A lone histidine, set in a loop near a phenylalanine and a lysine, marked the binding site on the Arf-GAP domain of human Arf-GAP with coiled-coil, ANK repeat and PH domain-containing protein 2. The binder was an antibody Fv. All structures were computed, and every statement about binding is a prediction from the modelled interface, not a measurement.

Target: ESALQRVQCIPGNASCCDCGLADPRWASINLGITLCIECSGIHRSLGVHFSKVRSLTLDTWEPELLKLMCELGNDVINRVYEANVEKMGIKKPQPGQRQEKEAYIRAKYVERKFVDKYSISL

Starting design: VH: QVQLVQSGAEVKKPGASVKVSCKAFGYTFLFHDIHWVRQAPGQGLEWVGWIYPIIGETNYAQKFQGRVTMTRDTSISTAYMELSRLRSDDTAVYYCARTVILQAALDIWGQGTMVTVSS VL: DIQMTQSPSSVSASVGDRVTIACRASESVLLYLNWYQQRPGKAPQLLIYAADTLQSGVPSRFSGSGSGTDFTLTINSLQPEDFATYYCQQFFKLPLTFGGGTKLEIK

Structure prediction before any mutation:
Amino acid sequence: ESALQRVQCIPGNASCCDCGLADPRWASINLGITLCIECSGIHRSLGVHFSKVRSLTLDTWEPELLKLMCELGNDVINRVYEANVEKMGIKKPQPGQRQEKEAYIRAKYVERKFVDKYSISL
Amino acid sequence: QVQLVQSGAEVKKPGASVKVSCKAFGYTFLFHDIHWVRQAPGQGLEWVGWIYPIIGETNYAQKFQGRVTMTRDTSISTAYMELSRLRSDDTAVYYCARTVILQAALDIWGQGTMVTVSS
Amino acid sequence: DIQMTQSPSSVSASVGDRVTIACRASESVLLYLNWYQQRPGKAPQLLIYAADTLQSGVPSRFSGSGSGTDFTLTINSLQPEDFATYYCQQFFKLPLTFGGGTKLEIK
């Protein structure tokens, strides 16, 4: 079973963590999320200490890394990083909205504007 | 309990290399960066670099690029830092420390390894 | 590289005093500012992360404040075990950098 198949079957992982585009083929292996190609490119710009990007189709996947991706996933991570998105009235960017995606991703992971202190659990 | 246990003190001559180990206990070693920080006697703290154990990816402070190598052995949950072409000003206590991504801080530190470089 | 400047470099105080230590970054580090305590002969220990959040097990007499470039560690009602060296450290950009330290001595 391929890394792509195994990771995408995790609840929430069939869509990009940040913009919702179907069939995400990239991952952040320290955050434990799946990403579309455009959002993955934005993640690469954040710095490796914020997000470590890898391709689900082009890179080699160690068994322990697959285990990490199966233990985390978009739903779990967004309970932390997007905890306050609805409360703040923030709209997630749509596929194809590059500038909105970049601003949102930086606010989400670098500025951590949507994190709820009481929701930190990893 | 979560802890990092380092190898013992080393005495080296200039030009030699030293390899310090850092064994992790009580948490999943693979999923958290291990940083190395040194402290010369009576001085402050200086970041050397980090390793992400699951894939072995590293990042070194420019000052150490070319002289430092960070590795790990995932089967025994151990990180290593090797510093080559030692000079007397490399005399310091070398610490390993863990970070958790949500904290963005060095939350658990090893006890330190004294490396003395003298002729 | 982001330069971290601490002041004062040392402070003399008595048990029960309130002490304030300042840390300034050469450019904004947002909230990515940590404080460590180092007792003589020991490894540093994390006190505060994200500028103002106490690490688990740290007494409530410690507090942090600030954002951007200017940060403060405050210790209320000093205890004998608080006499140590304190370091700030930014975690916003690589290389990670520390302040020069503030040595807190018994008066």

Residues are numbered sequentially along each chain, without an antibody numbering scheme.

## Variant 1

Heavy-chain I55->F with light-chain Y32->E/D52->Y made predicted affinity far lower than the start's. The complex could not be placed reliably. Light-chain Y32 had packed against target F50, V110 and R112, so losing its ring was a plausible but unisolated cause.

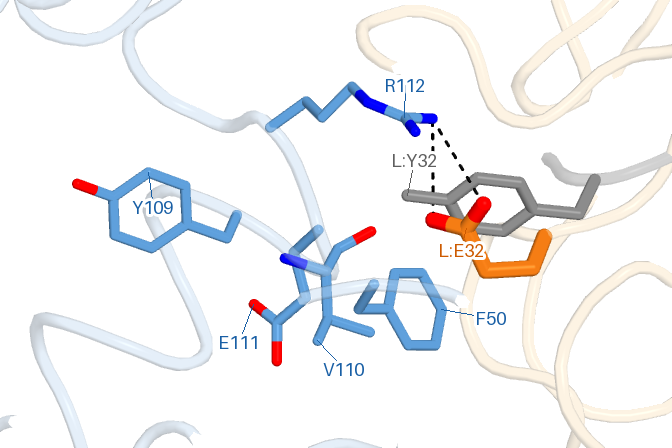
Light-chain Y32->E near target F50, V110 and R112, with the old side chain gray, the new orange and the target blue. These views use one predicted model apiece and draw its polar contacts as dashes; the text goes by what most predictions agree on, which may be fewer bonds.

## Variant 2

Heavy-chain E57->D left predicted affinity about level. The glutamate had only grazed target K52, whereas the aspartate formed a salt bridge with target R54, to no evident benefit.

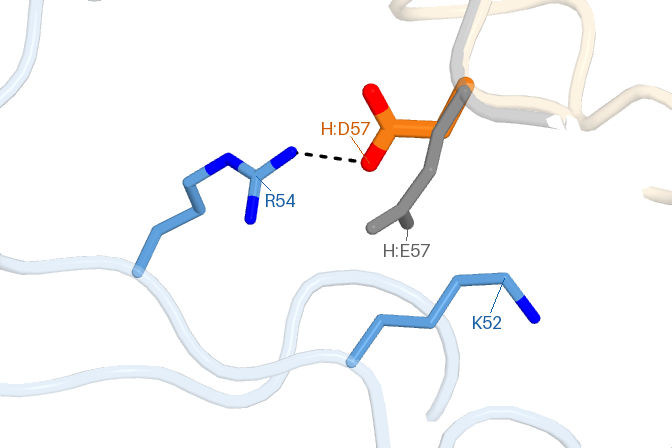
Heavy-chain E57->D beside target K52 and R54.

## Variant 3

With heavy-chain D33->E, the modelled interaction became far stronger, and this variant became the running best. Both acids at this CDR-H1 position paired with target K52. A backbone hydrogen bond to target H49 shifted from light-chain F92 to F91, and packing on target H49 and F50 grew. The longer acid may have reached the lysine while letting neighbouring loops settle better.

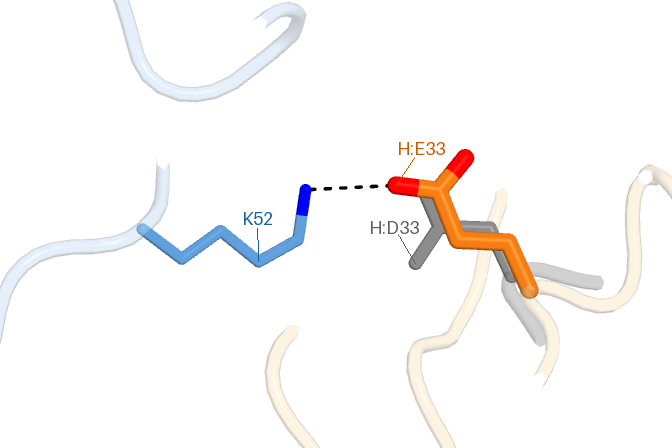
Heavy-chain D33->E beside target K52.

## Variant 4

Heavy-chain F31->H with light-chain F92->Y made little difference to predicted affinity. The histidine stayed against target L68 and hydrogen-bonded to E71, while the tyrosine kept target F50 but lost V110. Neither change was retained.

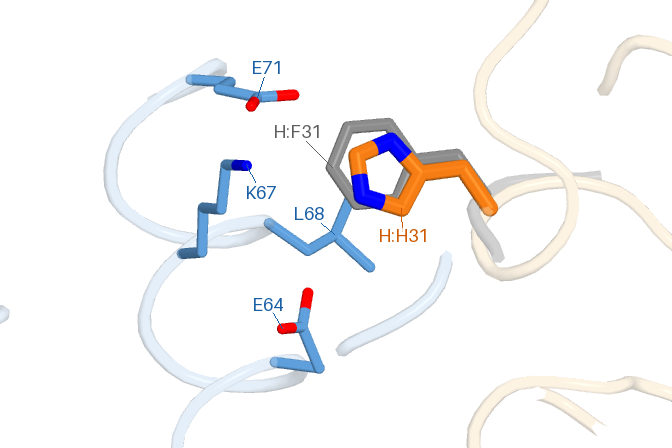
Heavy-chain F31->H near target L68 and E71.

## Variant 5

Predicted affinity was higher with heavy-chain T99->Y and light-chain F91->D, and both were carried forward. In CDR-H3, the tyrosine packed against target H49, where threonine had made no lasting contact. In CDR-L3, the aspartate kept the backbone hydrogen bond to that histidine and replaced packing with a side-chain hydrogen bond. Fuller engagement of the histidine probably helped, though neither change was tested alone.

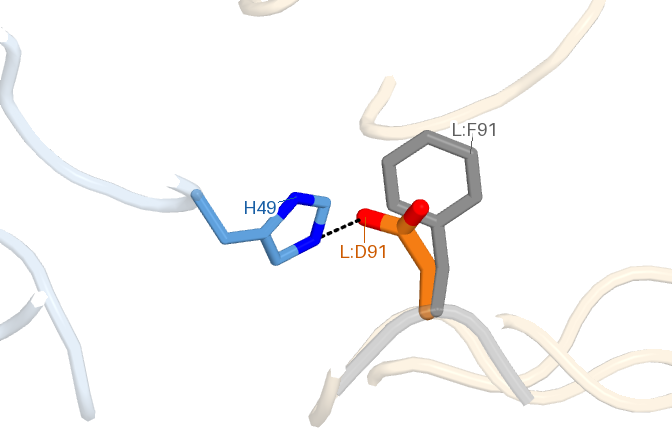
Light-chain F91->D beside target H49.

## Variant 6

Heavy-chain F31->N/L102->F with light-chain Y32->I weakened the modelled interaction. The asparagine lost target K67 and E71, and the phenylalanine stayed on target Y81 but exchanged L122 for I77 and I120. The isoleucine lacked the tyrosine's hydrogen bonds to target Y109, V110 and R112, a possible source of the loss.

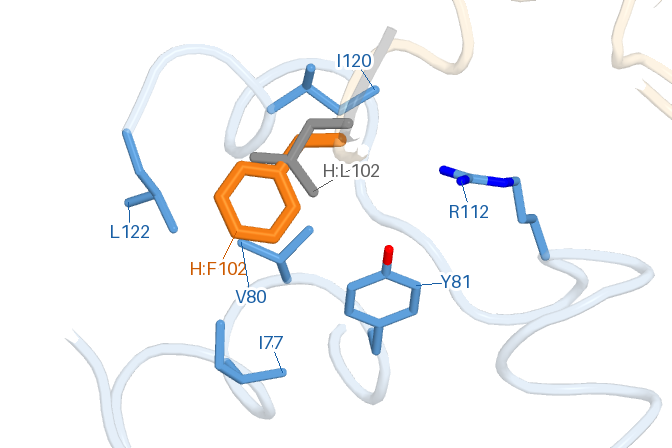
Heavy-chain L102->F among target I77, Y81, I120 and L122.

## Variant 7

Heavy-chain W50->Y/Y52->T gave slightly lower predicted affinity. In CDR-H2, the new tyrosine hydrogen-bonded to target K52 where tryptophan had packed. The threonine still touched that lysine but gave up target I29 and N30, probably being too short to reach them.

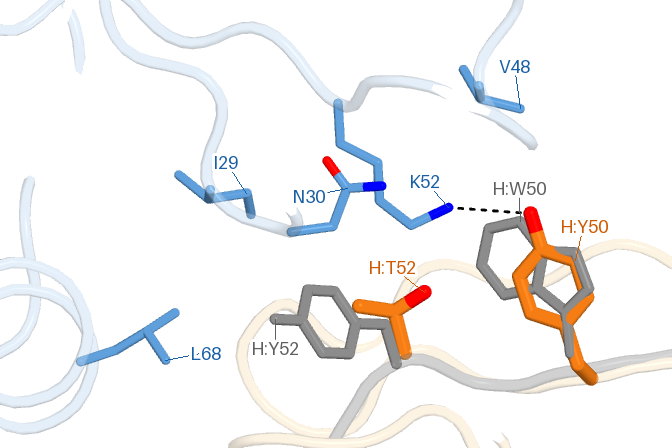
Heavy-chain W50->Y/Y52->T near target I29, N30 and K52.

## Variant 8

After heavy-chain L30->T/F31->H/I54->V, the modelled interaction got stronger, giving a new running best. The threonine kept target E64, and the valine kept target E64 and L65 while leaving L68. The histidine stayed on target L68 and traded packing on K67 and E71 for a hydrogen bond to E71. Smaller or more polar residues may have suited this partly charged helix, although the same histidine had brought no gain in variant 4.

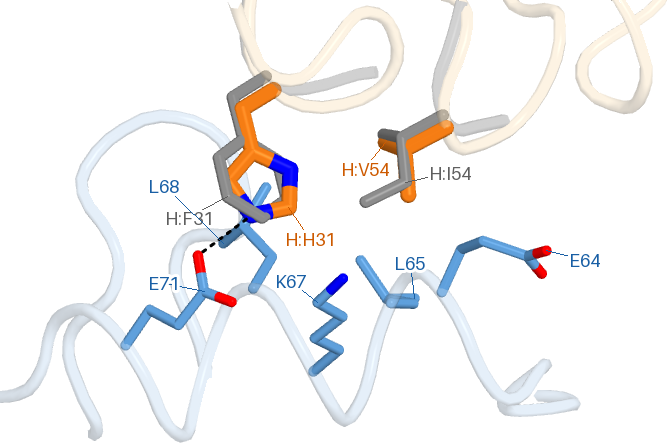
Heavy-chain F31->H/I54->V against target E64, L65, L68 and E71.

## Variant 9

Heavy-chain A104->Y lowered predicted affinity. Alanine had scarcely reached target R112, whereas tyrosine packed against it and formed a hydrogen bond. However, the backbones of heavy-chain I101 and L102 lost their hydrogen bonds to that arginine, suggesting that the ring displaced a better arrangement.

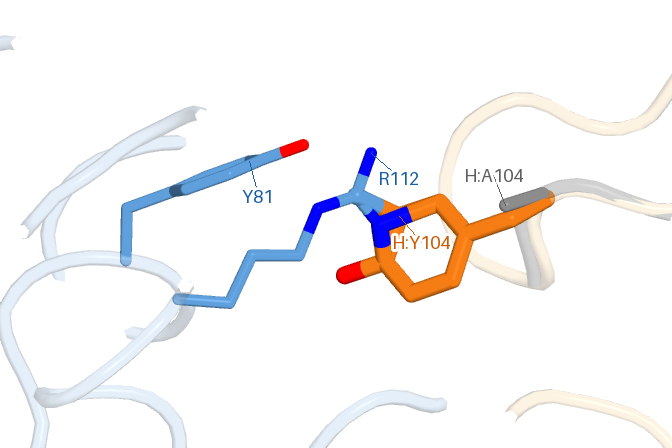
Heavy-chain A104->Y beside target Y81 and R112.

## Variant 10

The modelled interaction held steady with light-chain L30->K. Leucine had packed against target V110 and E111; lysine kept only the glutamate, adding a salt bridge. Lost packing between light-chain Y32 and target R112 may have offset that bridge.

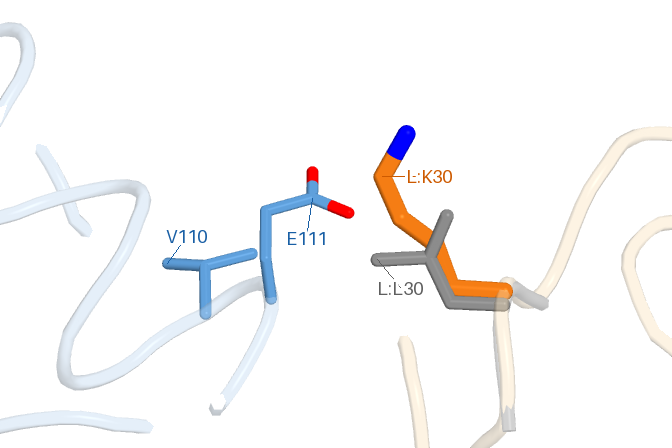
Light-chain L30->K near target V110 and E111.

## Variant 11

Heavy-chain H31->M gave similar predicted affinity. Methionine replaced the hydrogen bond to target E71 with packing across L68, E71 and L72, so this helix face appeared to accept either chemistry.

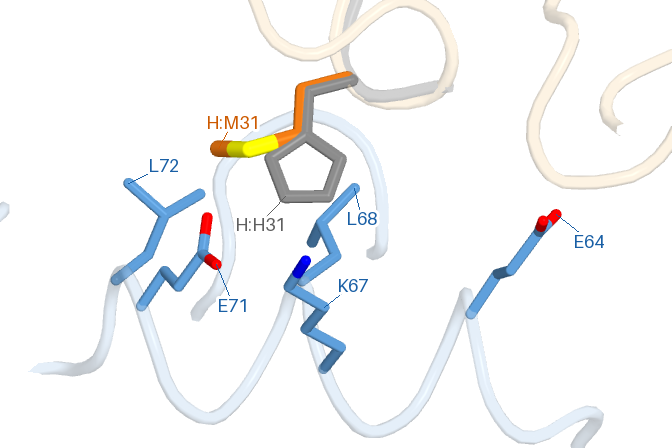
Heavy-chain H31->M against target L68, E71 and L72.

## Variant 12

Heavy-chain I55->D/I101->D made the modelled interaction far weaker, and the binder sat differently. Heavy-chain position 55 lost target I29 and L65. Heavy-chain position 101 lost target L31 and its backbone bond to R112, despite gaining a salt bridge to target K52. Placing charges against these hydrophobic patches was probably costly.

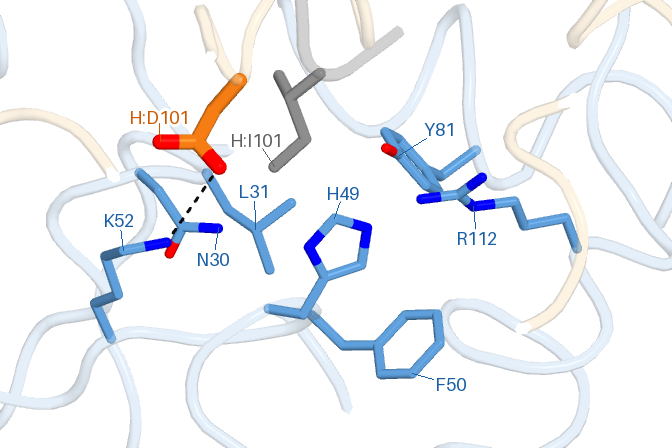
Heavy-chain I101->D among target N30, L31, K52 and R112.

## Variant 13

Predicted affinity hardly moved with heavy-chain E57->D and light-chain D52->Y. The heavy-chain glutamate by now paired with target R54, and aspartate did likewise. The tyrosine replaced a salt bridge to target K117 with packing, suggesting that this bridge was dispensable.

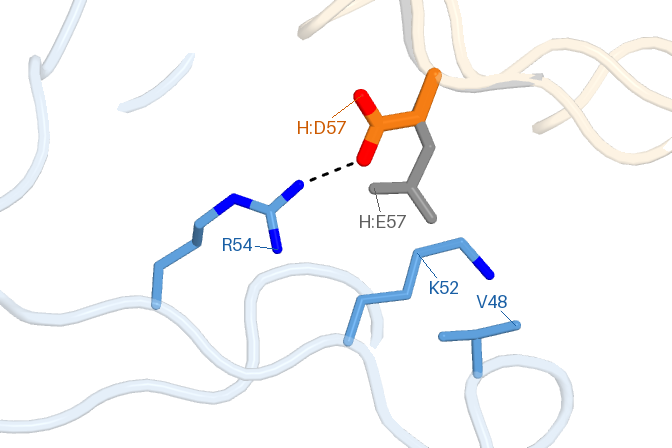
Heavy-chain E57->D near target V48, K52 and R54.

## Variant 14

Heavy-chain W50->D left the modelled interaction about as strong. Tryptophan had rested against target K52, while aspartate made no persistent contact, so the large ring apparently contributed little.

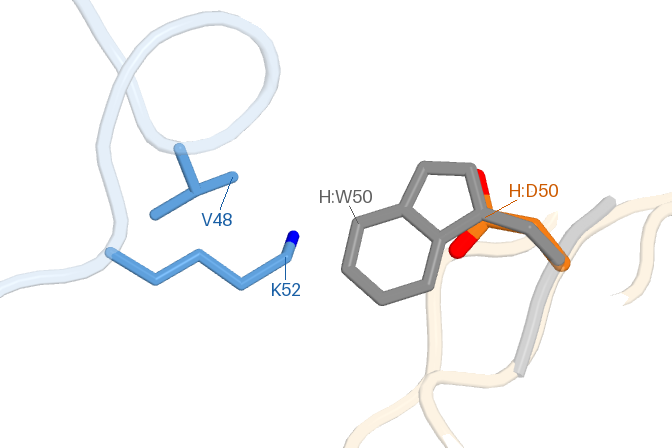
Heavy-chain W50->D near target V48 and K52.

## Variant 15

Predicted affinity was lower for heavy-chain H31->N/Y52->F/A104->R. The asparagine preserved the histidine's contacts, and the phenylalanine lost only a hydrogen bond to the target I29 backbone. The arginine reached target H49 and F50 but lay close to R112, while heavy-chain I101 lost its packing. Charge repulsion or crowding may have outweighed the new contacts.

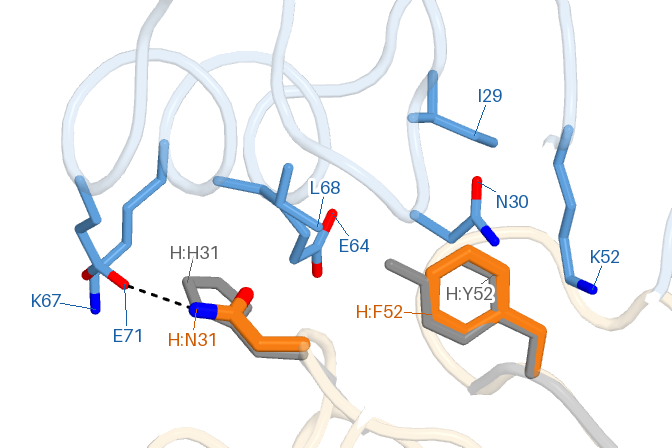
Heavy-chain H31->N/Y52->F near target I29, K52, L68 and E71.

## Variant 16

Light-chain L31->F produced no clear shift in predicted affinity. The ring reached target E111 and R112, where leucine had made no regular contact. Light-chain Y32 lost its hold on that arginine, perhaps cancelling any gain.

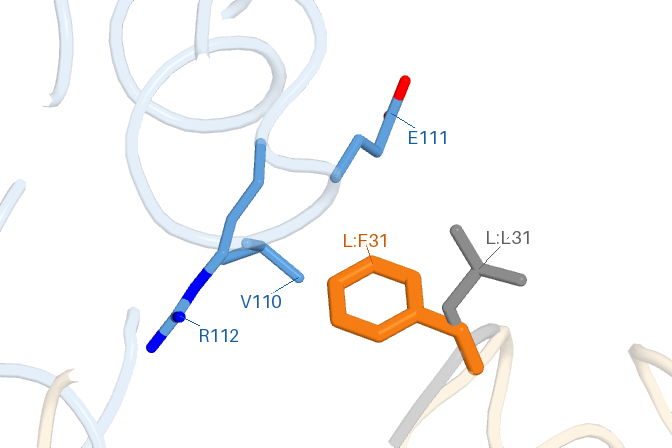
Light-chain L31->F beside target E111 and R112.

## Variant 17

The modelled interaction got weaker with heavy-chain H31->N/Y52->L/V54->L. The asparagine again matched the histidine's contacts, and heavy-chain L54 added target I29. Heavy-chain L52 lost target N30 and the hydrogen bond to I29, consistent with a preference for an aromatic ring there.

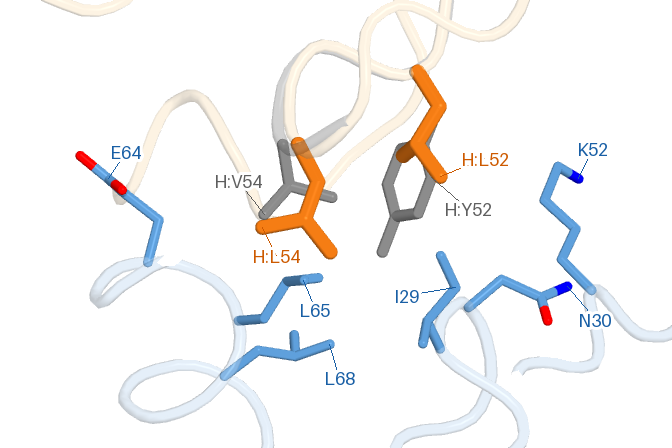
Heavy-chain Y52->L/V54->L near target I29, N30, E64 and L65.

## Variant 18

Heavy-chain H31->F/E33->Q with light-chain Y32->F gave far lower predicted affinity. Heavy-chain F31 packed against target E71 without hydrogen bonding, and the neutral glutamine lost the salt bridge to target K52. Light-chain F32 kept its packing but lost the hydrogen bonds to target Y109, V110 and R112. These polar losses probably mattered, though their shares could not be separated.

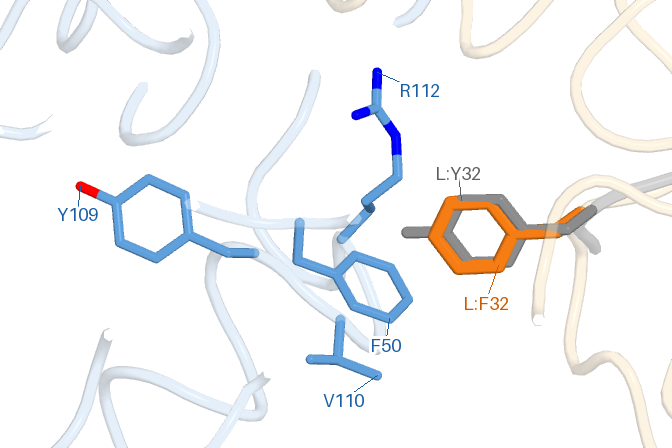
Light-chain Y32->F among target F50, Y109, V110 and R112.

## Variant 19

With heavy-chain Y52->F and light-chain L30->Y, predicted affinity was essentially unchanged. The phenylalanine kept its packing on target I29, N30 and K52 without the hydrogen bond, suggesting that the ring mattered more than the hydroxyl. The new tyrosine kept target E111 but lost V110.

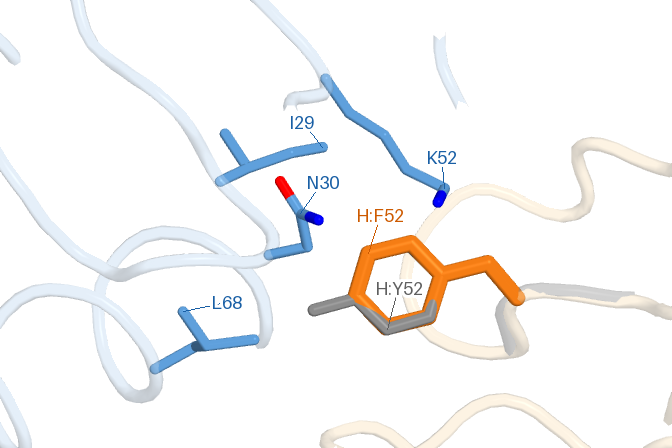
Heavy-chain Y52->F against target I29, N30 and K52.

## Final design

Variant 8 was the best overall, with far higher predicted affinity than the start. It carried heavy-chain L30->T/F31->H/D33->E/I54->V/T99->Y and light-chain F91->D.

Final sequence: VH: QVQLVQSGAEVKKPGASVKVSCKAFGYTFTHHEIHWVRQAPGQGLEWVGWIYPVIGETNYAQKFQGRVTMTRDTSISTAYMELSRLRSDDTAVYYCARYVILQAALDIWGQGTMVTVSS VL: DIQMTQSPSSVSASVGDRVTIACRASESVLLYLNWYQQRPGKAPQLLIYAADTLQSGVPSRFSGSGSGTDFTLTINSLQPEDFATYYCQQDFKLPLTFGGGTKLEIK

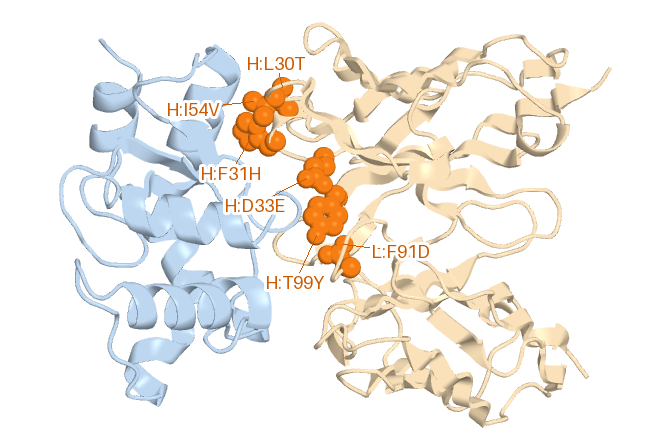
The final complex, with the target pale blue, the binder pale orange and side chains differing from the start as orange spheres.

## What the predictions favored

The clearest preference was for glutamate at heavy-chain 33, facing target K52. Around target H49, the predictions favored heavy-chain Y99 together with light-chain D91. Along the target helix from E64 to E71, they favored heavy-chain T30, H31 and V54 as a set, with methionine an equal substitute for the histidine.

Combined changes also pointed to keeping tyrosine at light-chain 32 for packing and hydrogen bonds, an aromatic ring at heavy-chain 52, and hydrophobic residues at heavy-chain 55 and 101. A small residue at heavy-chain 104 appeared to leave room for the CDR-H3 backbone to hold target R112. Heavy-chain 50 and 57 and light-chain 30, 31 and 52 tolerated substitution.

The predictions argued against acids at the hydrophobic positions, bulk or positive charge at heavy-chain 104, and removing the heavy-chain E33 charge together with the light-chain Y32 hydroxyl.